The target is the sporulation protein YabP from Bacillaceae.

Target sequence: MDSTGGKTVEHDVTMRGRKVIEITGVKQVESFDSEEFLLETVMGFLSIRGQNLQMKNLDVDKGVVSIKGKVYDLVYVDEHGGDKAKGLFSKLFK

Starting binder: DKLLKRILKFIMKLIRLLENFLKKDYSNEDAEDLRTMLNVYQGIAELKQRESDELRKTSKDKKIIKEIEKELKKFKKTHKKAMKKVKKLENQ

Folding the sequences together gives this model.
């Protein structure tokens, strides 16, 4: 637990039972629906795809997001993240 | 200004989701999940407000900034109505 160096919240992803994901270090929600979430995190953009996804918690001050649903993919979107990641990024900036 | 347009579209989506909620009938059993949904929407709107405020400092497009402010006001009013509806459901 580190609160003193304080400029960035640590980015962790915890998944339990492939039903609940908790994500820390979240800066923004870029898009969401029941099949896909795109989050900006302190470590880059994170795409979460699945079925019946619901955001169950958003703590804007702590940067914590909880998502419930059946998760298919977790993909970080960057220039070396692959062609699927580029497609999601293009969707954001169209 | 592309980021500002994306913010505007996002806020309009949140408003549409709230308006859809206001049209539907729910029961007391739904109230907890609906309160969670509304709290999440409020949090997302707060993040978008913060992002818009930062972009406002360097943006030359005053028109889109005014539209965003208009839509955030609409979001706040609609969200308040939605929270009142949930409060009524909780008290049934």
């Amino acid at each position: 637990m580190d609160s003193t160096g304080g400029k960035t919240v640590e980015h962790d992803v915890t998944m339990r039972g492939r039903k609940v994901i908790e994500i820390t270090g979240v800066k923004q929600v870029e898009s969401f629906d029941s099949e896909e979430f795109l989050l900006e995190t302190v470590m880059g953009f994170l795409s979460i795809r699945g079925q019946n996804l619901q955001m169950k918690n958003l703590d804007v001050d702590k940067g914590v997001v909880s998502i419930k649903g059946k998760v298919y993919d977790l993909v970080y979107v960057d220039e070396h993240g692959g062609d699927k990641a580029k497609g999601l990024f293009s969707k954001l900036f169209k | 200004d592309k980021l500002l347009k994306r913010i505007l579209k996002f806020i309009m989506k949140l408003i549409r989701l709230l308006e859809n909620f206001l049209k539907k009938d729910y029961s007391n059993e739904d109230a907890e999940d609906l309160r969670t949904m509304l709290n999440v929407y409020q949090g997302i709107a707060e993040l978008k407000q913060r992002e818009s405020d930062e972009l406002r400092k360097t943006s030359k497009d005053k028109k889109i900034i005014k539209e965003i402010e208009k839509e955030l006001k609409k979001f706040k009013k609609t969200h308040k109505k939605a929270m009142k509806k949930v409060k009524k459901l909780e008290n049934q």

All structures and binding outcomes here are predicted from modeled complexes, not measured.

What happens when the binder takes K2M, F10L and L14M together in helix 1?

Result: The changes are predicted to strengthen binding, and this candidate becomes the incumbent. M2 gains a contact with target F93. Where F10 lay across target V29, E30, S31 and F32, the smaller L10 touches just F32, as does position 14 before and after. Binder K48 also gains a salt bridge to target E30. The nonpolar surfaces may fit better, but no single change can take the credit.

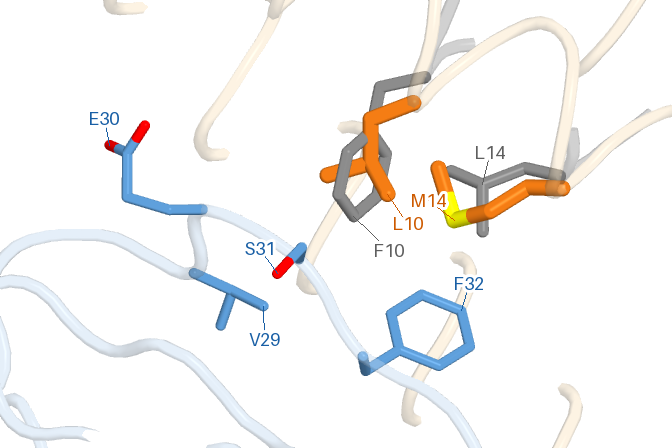
F10L and L14M beside target V29, E30, S31 and F32, with old side chains gray, new ones orange and target residues blue. Each close-up shows one of several predicted models, with close polar atoms joined by dashes; some don't hold up in repeat predictions, and the text doesn't count them.

How do M12R in helix 1 and T78L in helix 3 affect the incumbent?

Result: Predicted binding strengthens, and both changes are kept. Neither position makes a lasting contact with the target before or after, so the contacts do not explain the gain.

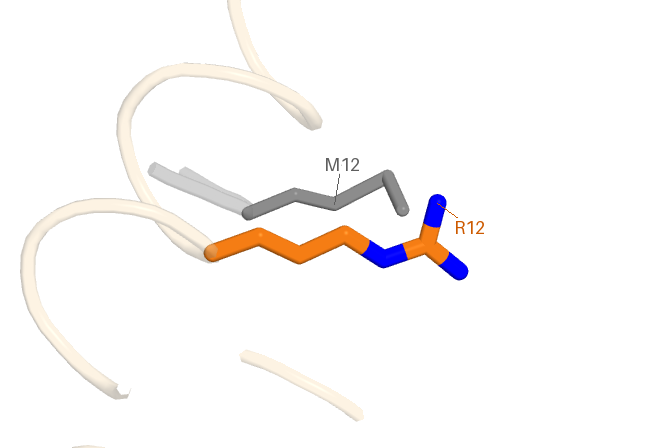
M12R, with no target residue near enough to draw.

What does I7S in helix 1 do on its own?

Result: It is predicted to strengthen binding and is carried forward. Neither isoleucine nor serine steadily touches the target. However, binder L10 adds contacts with target V29 and S31, and binder K48 takes over from E51 in packing against target Q28. The smaller side chain may let the helices settle differently.

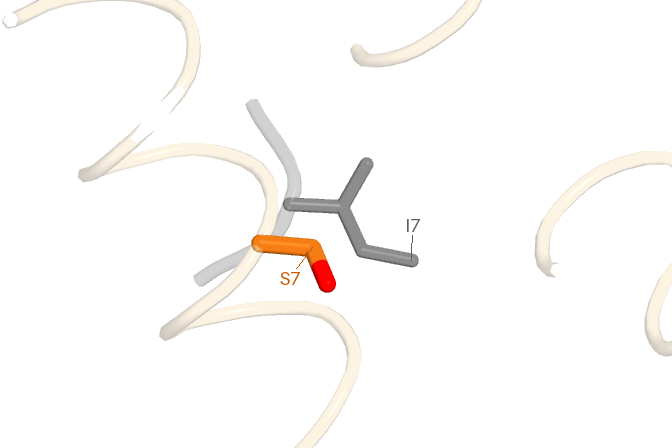
I7S, with no target residue within drawing range.

What follows from D1E at the binder's N-terminus, L17R in helix 1 and R50Q in helix 2?

Result: Predicted binding weakens greatly, so the incumbent stays. L17 rested against target F32, which the charged arginine only grazes. Neutral Q50 loses the salt bridge to target D61 and merely brushes target K7 and V60. Either loss could be responsible, while position 1 has no stable contact in either form.

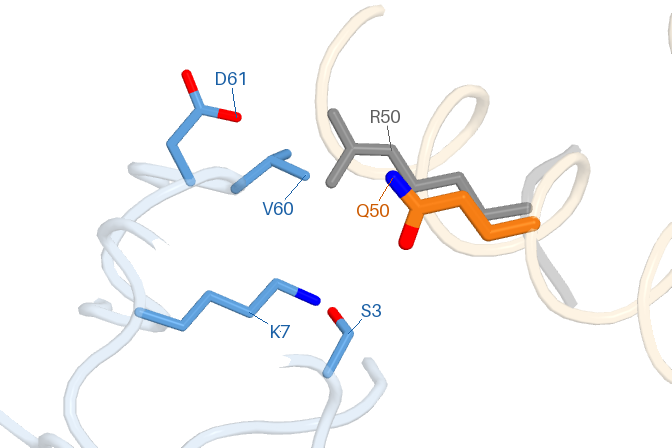
R50Q with target S3, K7, V60 and D61.

How does a candidate with K13H in helix 1 and S27P in a loop fare?

Result: The pair is predicted to weaken binding and is dropped. H13 keeps the lysine's hydrogen bond to the backbone of target F32 and adds packing there, while position 27 remains off the interface. These contacts offer no explanation, though proline might strain the loop.

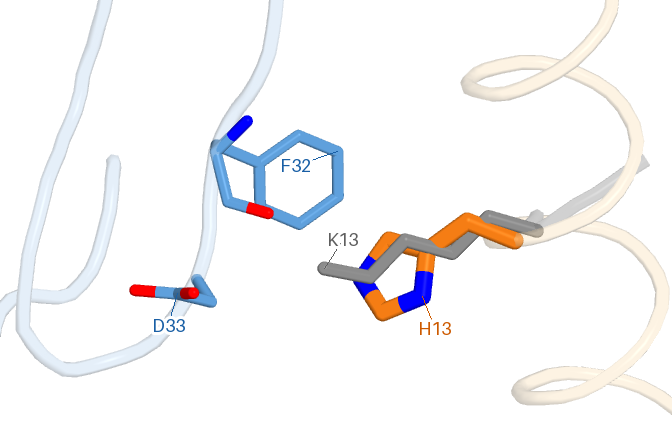
K13H beside target F32 and D33.

What if K13H comes with E46I and E51R in helix 2?

Result: Binding is predicted to weaken sharply, and none is kept. In the incumbent, K13 bonds to the backbone of target F32, E46 touches target V60, and E51 sits near the like-charged target E30. The candidate cannot be placed reliably on the target, so the fate of these contacts is unknown.

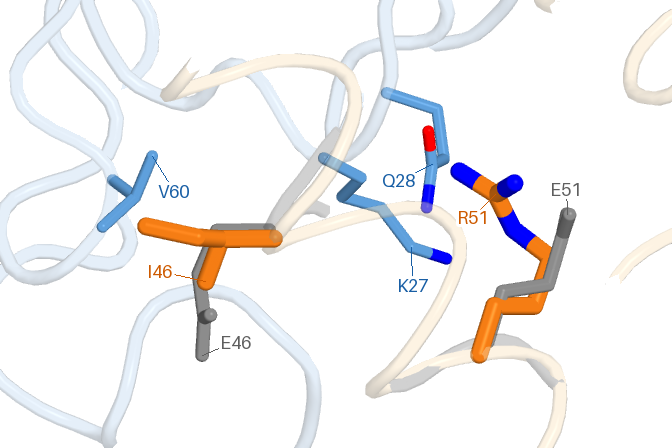
E51R and E46I laid onto the incumbent's pose, with target K27, Q28 and V60.

How does E51R fare alongside D33E, also in helix 2?

Result: Predicted binding is about unchanged, and the incumbent remains. R51 replaces the like-charge pairing with salt bridges to target E30 and E40, and packs against target Q28 as binder K48 stops doing so. Meanwhile, the longer E33 trades a salt bridge with target K56 for a hydrogen bond to target Q54. Gains and losses may cancel, or each may matter little.

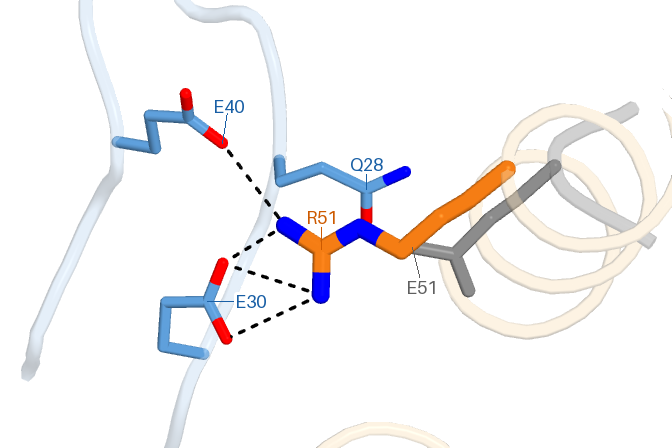
E51R with target Q28, E30 and E40.

What is the effect of L10Y alone in helix 1?

Result: This change is predicted to weaken binding greatly and is discarded. Leucine touches target V29, S31 and F32, whereas tyrosine keeps the latter two but exchanges nonpolar V29 for charged E30. A bulky ring with a polar tip seems to suit this patch of target strand less well than a compact aliphatic group.

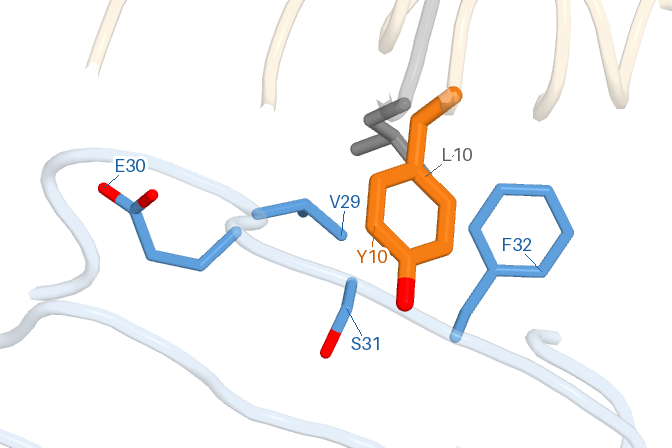
L10Y against target V29, E30, S31 and F32.

Where do L3I in helix 1 and R50L in helix 2 lead?

Result: The candidate has far weaker predicted binding and is set aside. Its position on the target is uncertain. In the incumbent, L3 lies against target F45 and R50 pairs with target D61. Leucine cannot form that salt bridge, a plausible cost, although isoleucine's different branching could also contribute.

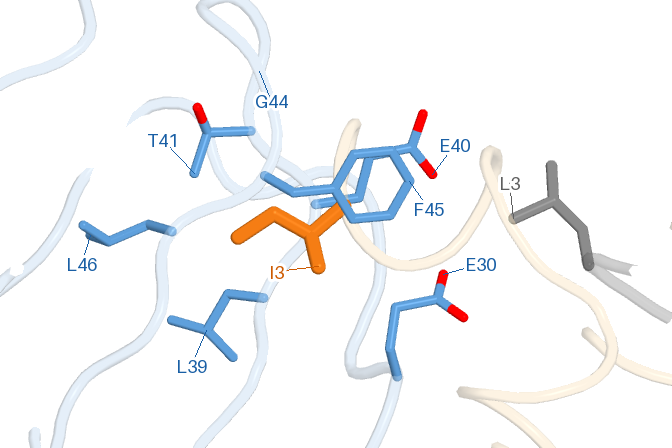
L3I overlaid on the incumbent's pose, with target E30, L39, E40, T41, G44, F45 and L46.

What does E51R do as the only change?

Result: It leaves predicted binding essentially level and is not adopted. The salt bridges to target E30 and E40 and the contact with target Q28 appear again, but binder I44 and K48 lose their packing against target L58 and Q28, respectively. Those losses may offset the better charge match, or the bridges may be worth little in competition with water.

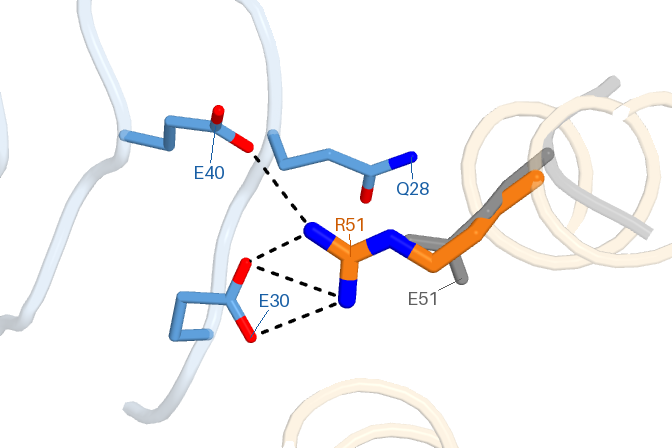
E51R near target Q28, E30 and E40.

How does the binder respond to R6K and L10F in helix 1 with E46A in helix 2?

Result: Together they are predicted to weaken binding severely, leaving the incumbent in place. No dependable arrangement of the complex emerges. Beforehand, R6 only skims target E30, L10 meets target V29, S31 and F32, and E46 leans on target V60. Restoring a ring at position 10 may carry a cost like tyrosine's, but the other changes cannot be excluded.

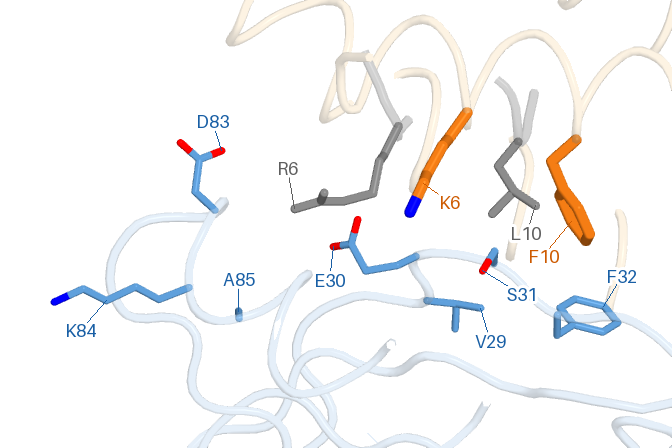
R6K and L10F with target V29 through F32 and D83 through A85.

What comes of pairing L3P in helix 1 with D33E in helix 2?

Result: Predicted binding holds roughly steady, and the incumbent is retained. P3 gives up the contact with target F45, and E33 again swaps the salt bridge to target K56 for a hydrogen bond to target Q54. This suggests that neither original contact is essential. Proline may be tolerated because it falls so near the start of the helix.

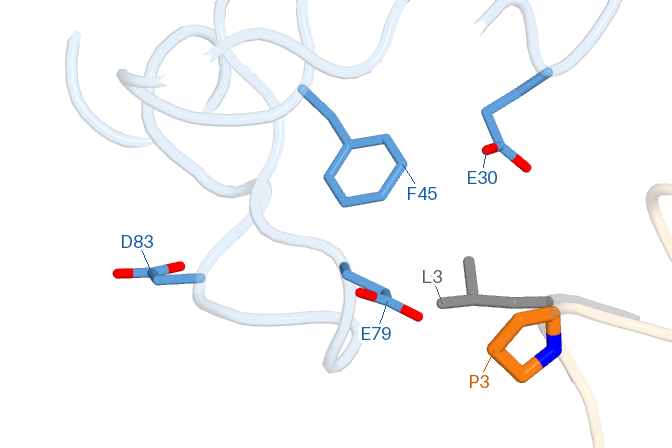
L3P with target E30, F45, E79 and D83.

What happens with I44K and E51R, both in helix 2?

Result: A large weakening of binding is predicted, and the pair is rejected. The candidate has no trustworthy bound position. Since E51R alone makes little difference, I44K is the likely cause. Isoleucine nestles among target V29, F32 and L58, where lysine would bring a charge into nonpolar surroundings.

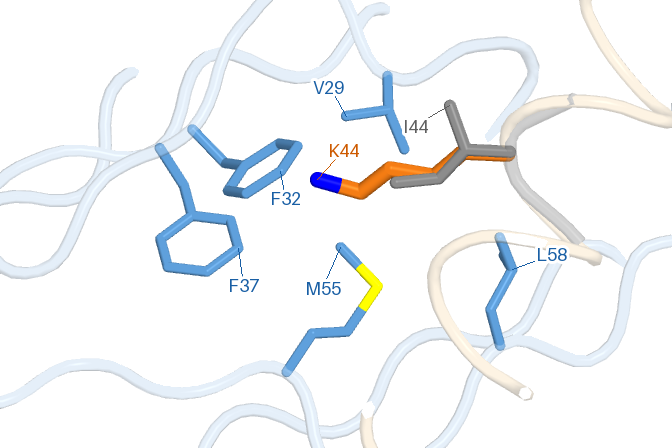
I44K placed on the incumbent's pose, among target V29, F32, F37, M55 and L58.

How do L10W and K13Y in helix 1 combine with E46F in helix 2?

Result: They are predicted to weaken binding substantially and are not retained. The new contacts cannot be assigned with confidence. Large rings might crowd the target strand around F32, where binder L10 and K13 sit, or target V60, where binder E46 rests. Their separate effects are unresolved.

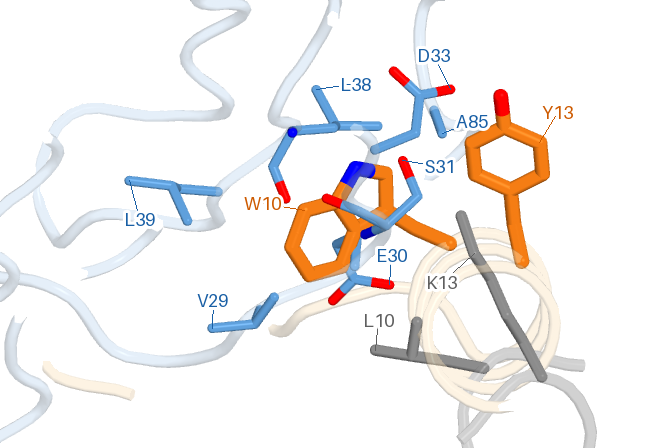
L10W and K13Y superimposed on the incumbent's pose, with target residues including V29, E30, S31 and D33.

What do N28K and K48A do in the binder's helix 2?

Result: Predicted binding becomes much weaker, so the incumbent stands. Binder position 28 makes no regular target contact either way. K48, however, hydrogen-bonds to target Q28 and the backbone of target V29, and also packs against Q28. Alanine's short side chain cannot make those bonds and scarcely reaches Q28, which probably explains the loss.

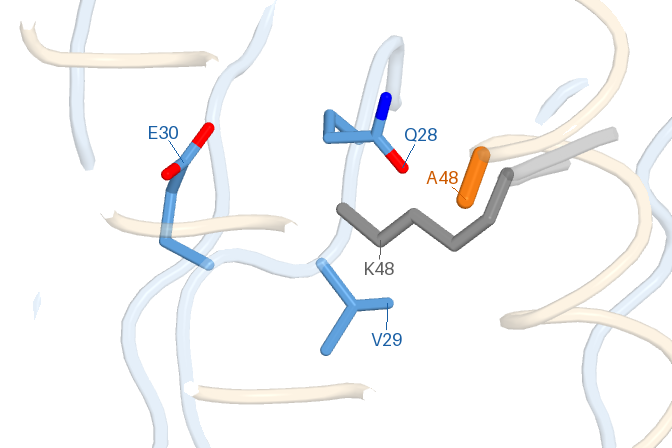
K48A beside target Q28, V29 and E30.

What about L10Y in helix 1 with L47M and K48R in helix 2?

Result: This combination is predicted to weaken binding greatly and is not kept. Its placement is too uncertain to reveal contacts. The incumbent's L47 touches target Q28, L58 and V60 and makes a backbone hydrogen bond to Q28, next to the bonds from binder K48. The replacements might disturb this network, but L10Y is already very costly alone, so they cannot be judged separately.

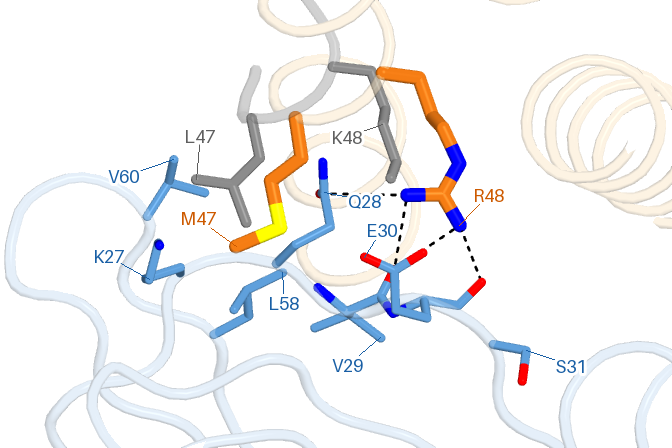
L47M and K48R set onto the incumbent's pose, with target K27 through S31, L58 and V60.

The best design overall carries K2M, I7S, F10L, M12R, L14M and T78L. It is predicted to bind far more strongly than the starting binder, with a confidently modeled interface.

Final binder: DMLLKRSLKLIRKMIRLLENFLKKDYSNEDAEDLRTMLNVYQGIAELKQRESDELRKTSKDKKIIKEIEKELKKFKKLHKKAMKKVKKLENQ

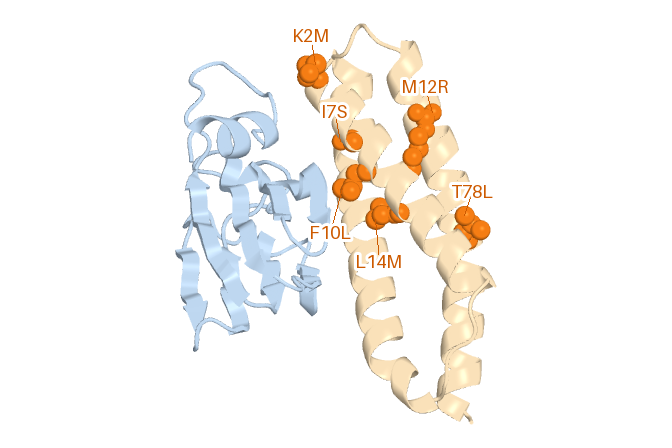
The final complex, with the target pale blue, the binder pale orange and side chains that differ from the start as orange spheres.

The predictions favor a binder that covers target V29, F32 and L58 with a largely nonpolar face. Here binder L10, M14, L17, Y41 and I44 gather around target F32, while binder V40 and L47 extend the packing to target M55 and V60. The clearest preferences are for aliphatic side chains: leucine rather than an aromatic ring at binder position 10, and isoleucine rather than charged lysine at 44.

Around that core, they favor a long hydrogen-bond donor, lysine, at binder position 48 to reach target Q28 and V29. Keeping binder L17 nonpolar and R50 positive, opposite target D61, also looks useful, though that evidence comes from combined changes. Binder K13 supplies a hydrogen bond to the target backbone, and a small serine at position 7 appears to help indirectly. Binder positions 3 and 33 seem more forgiving, and extra salt bridges from position 51 bring no clear predicted gain.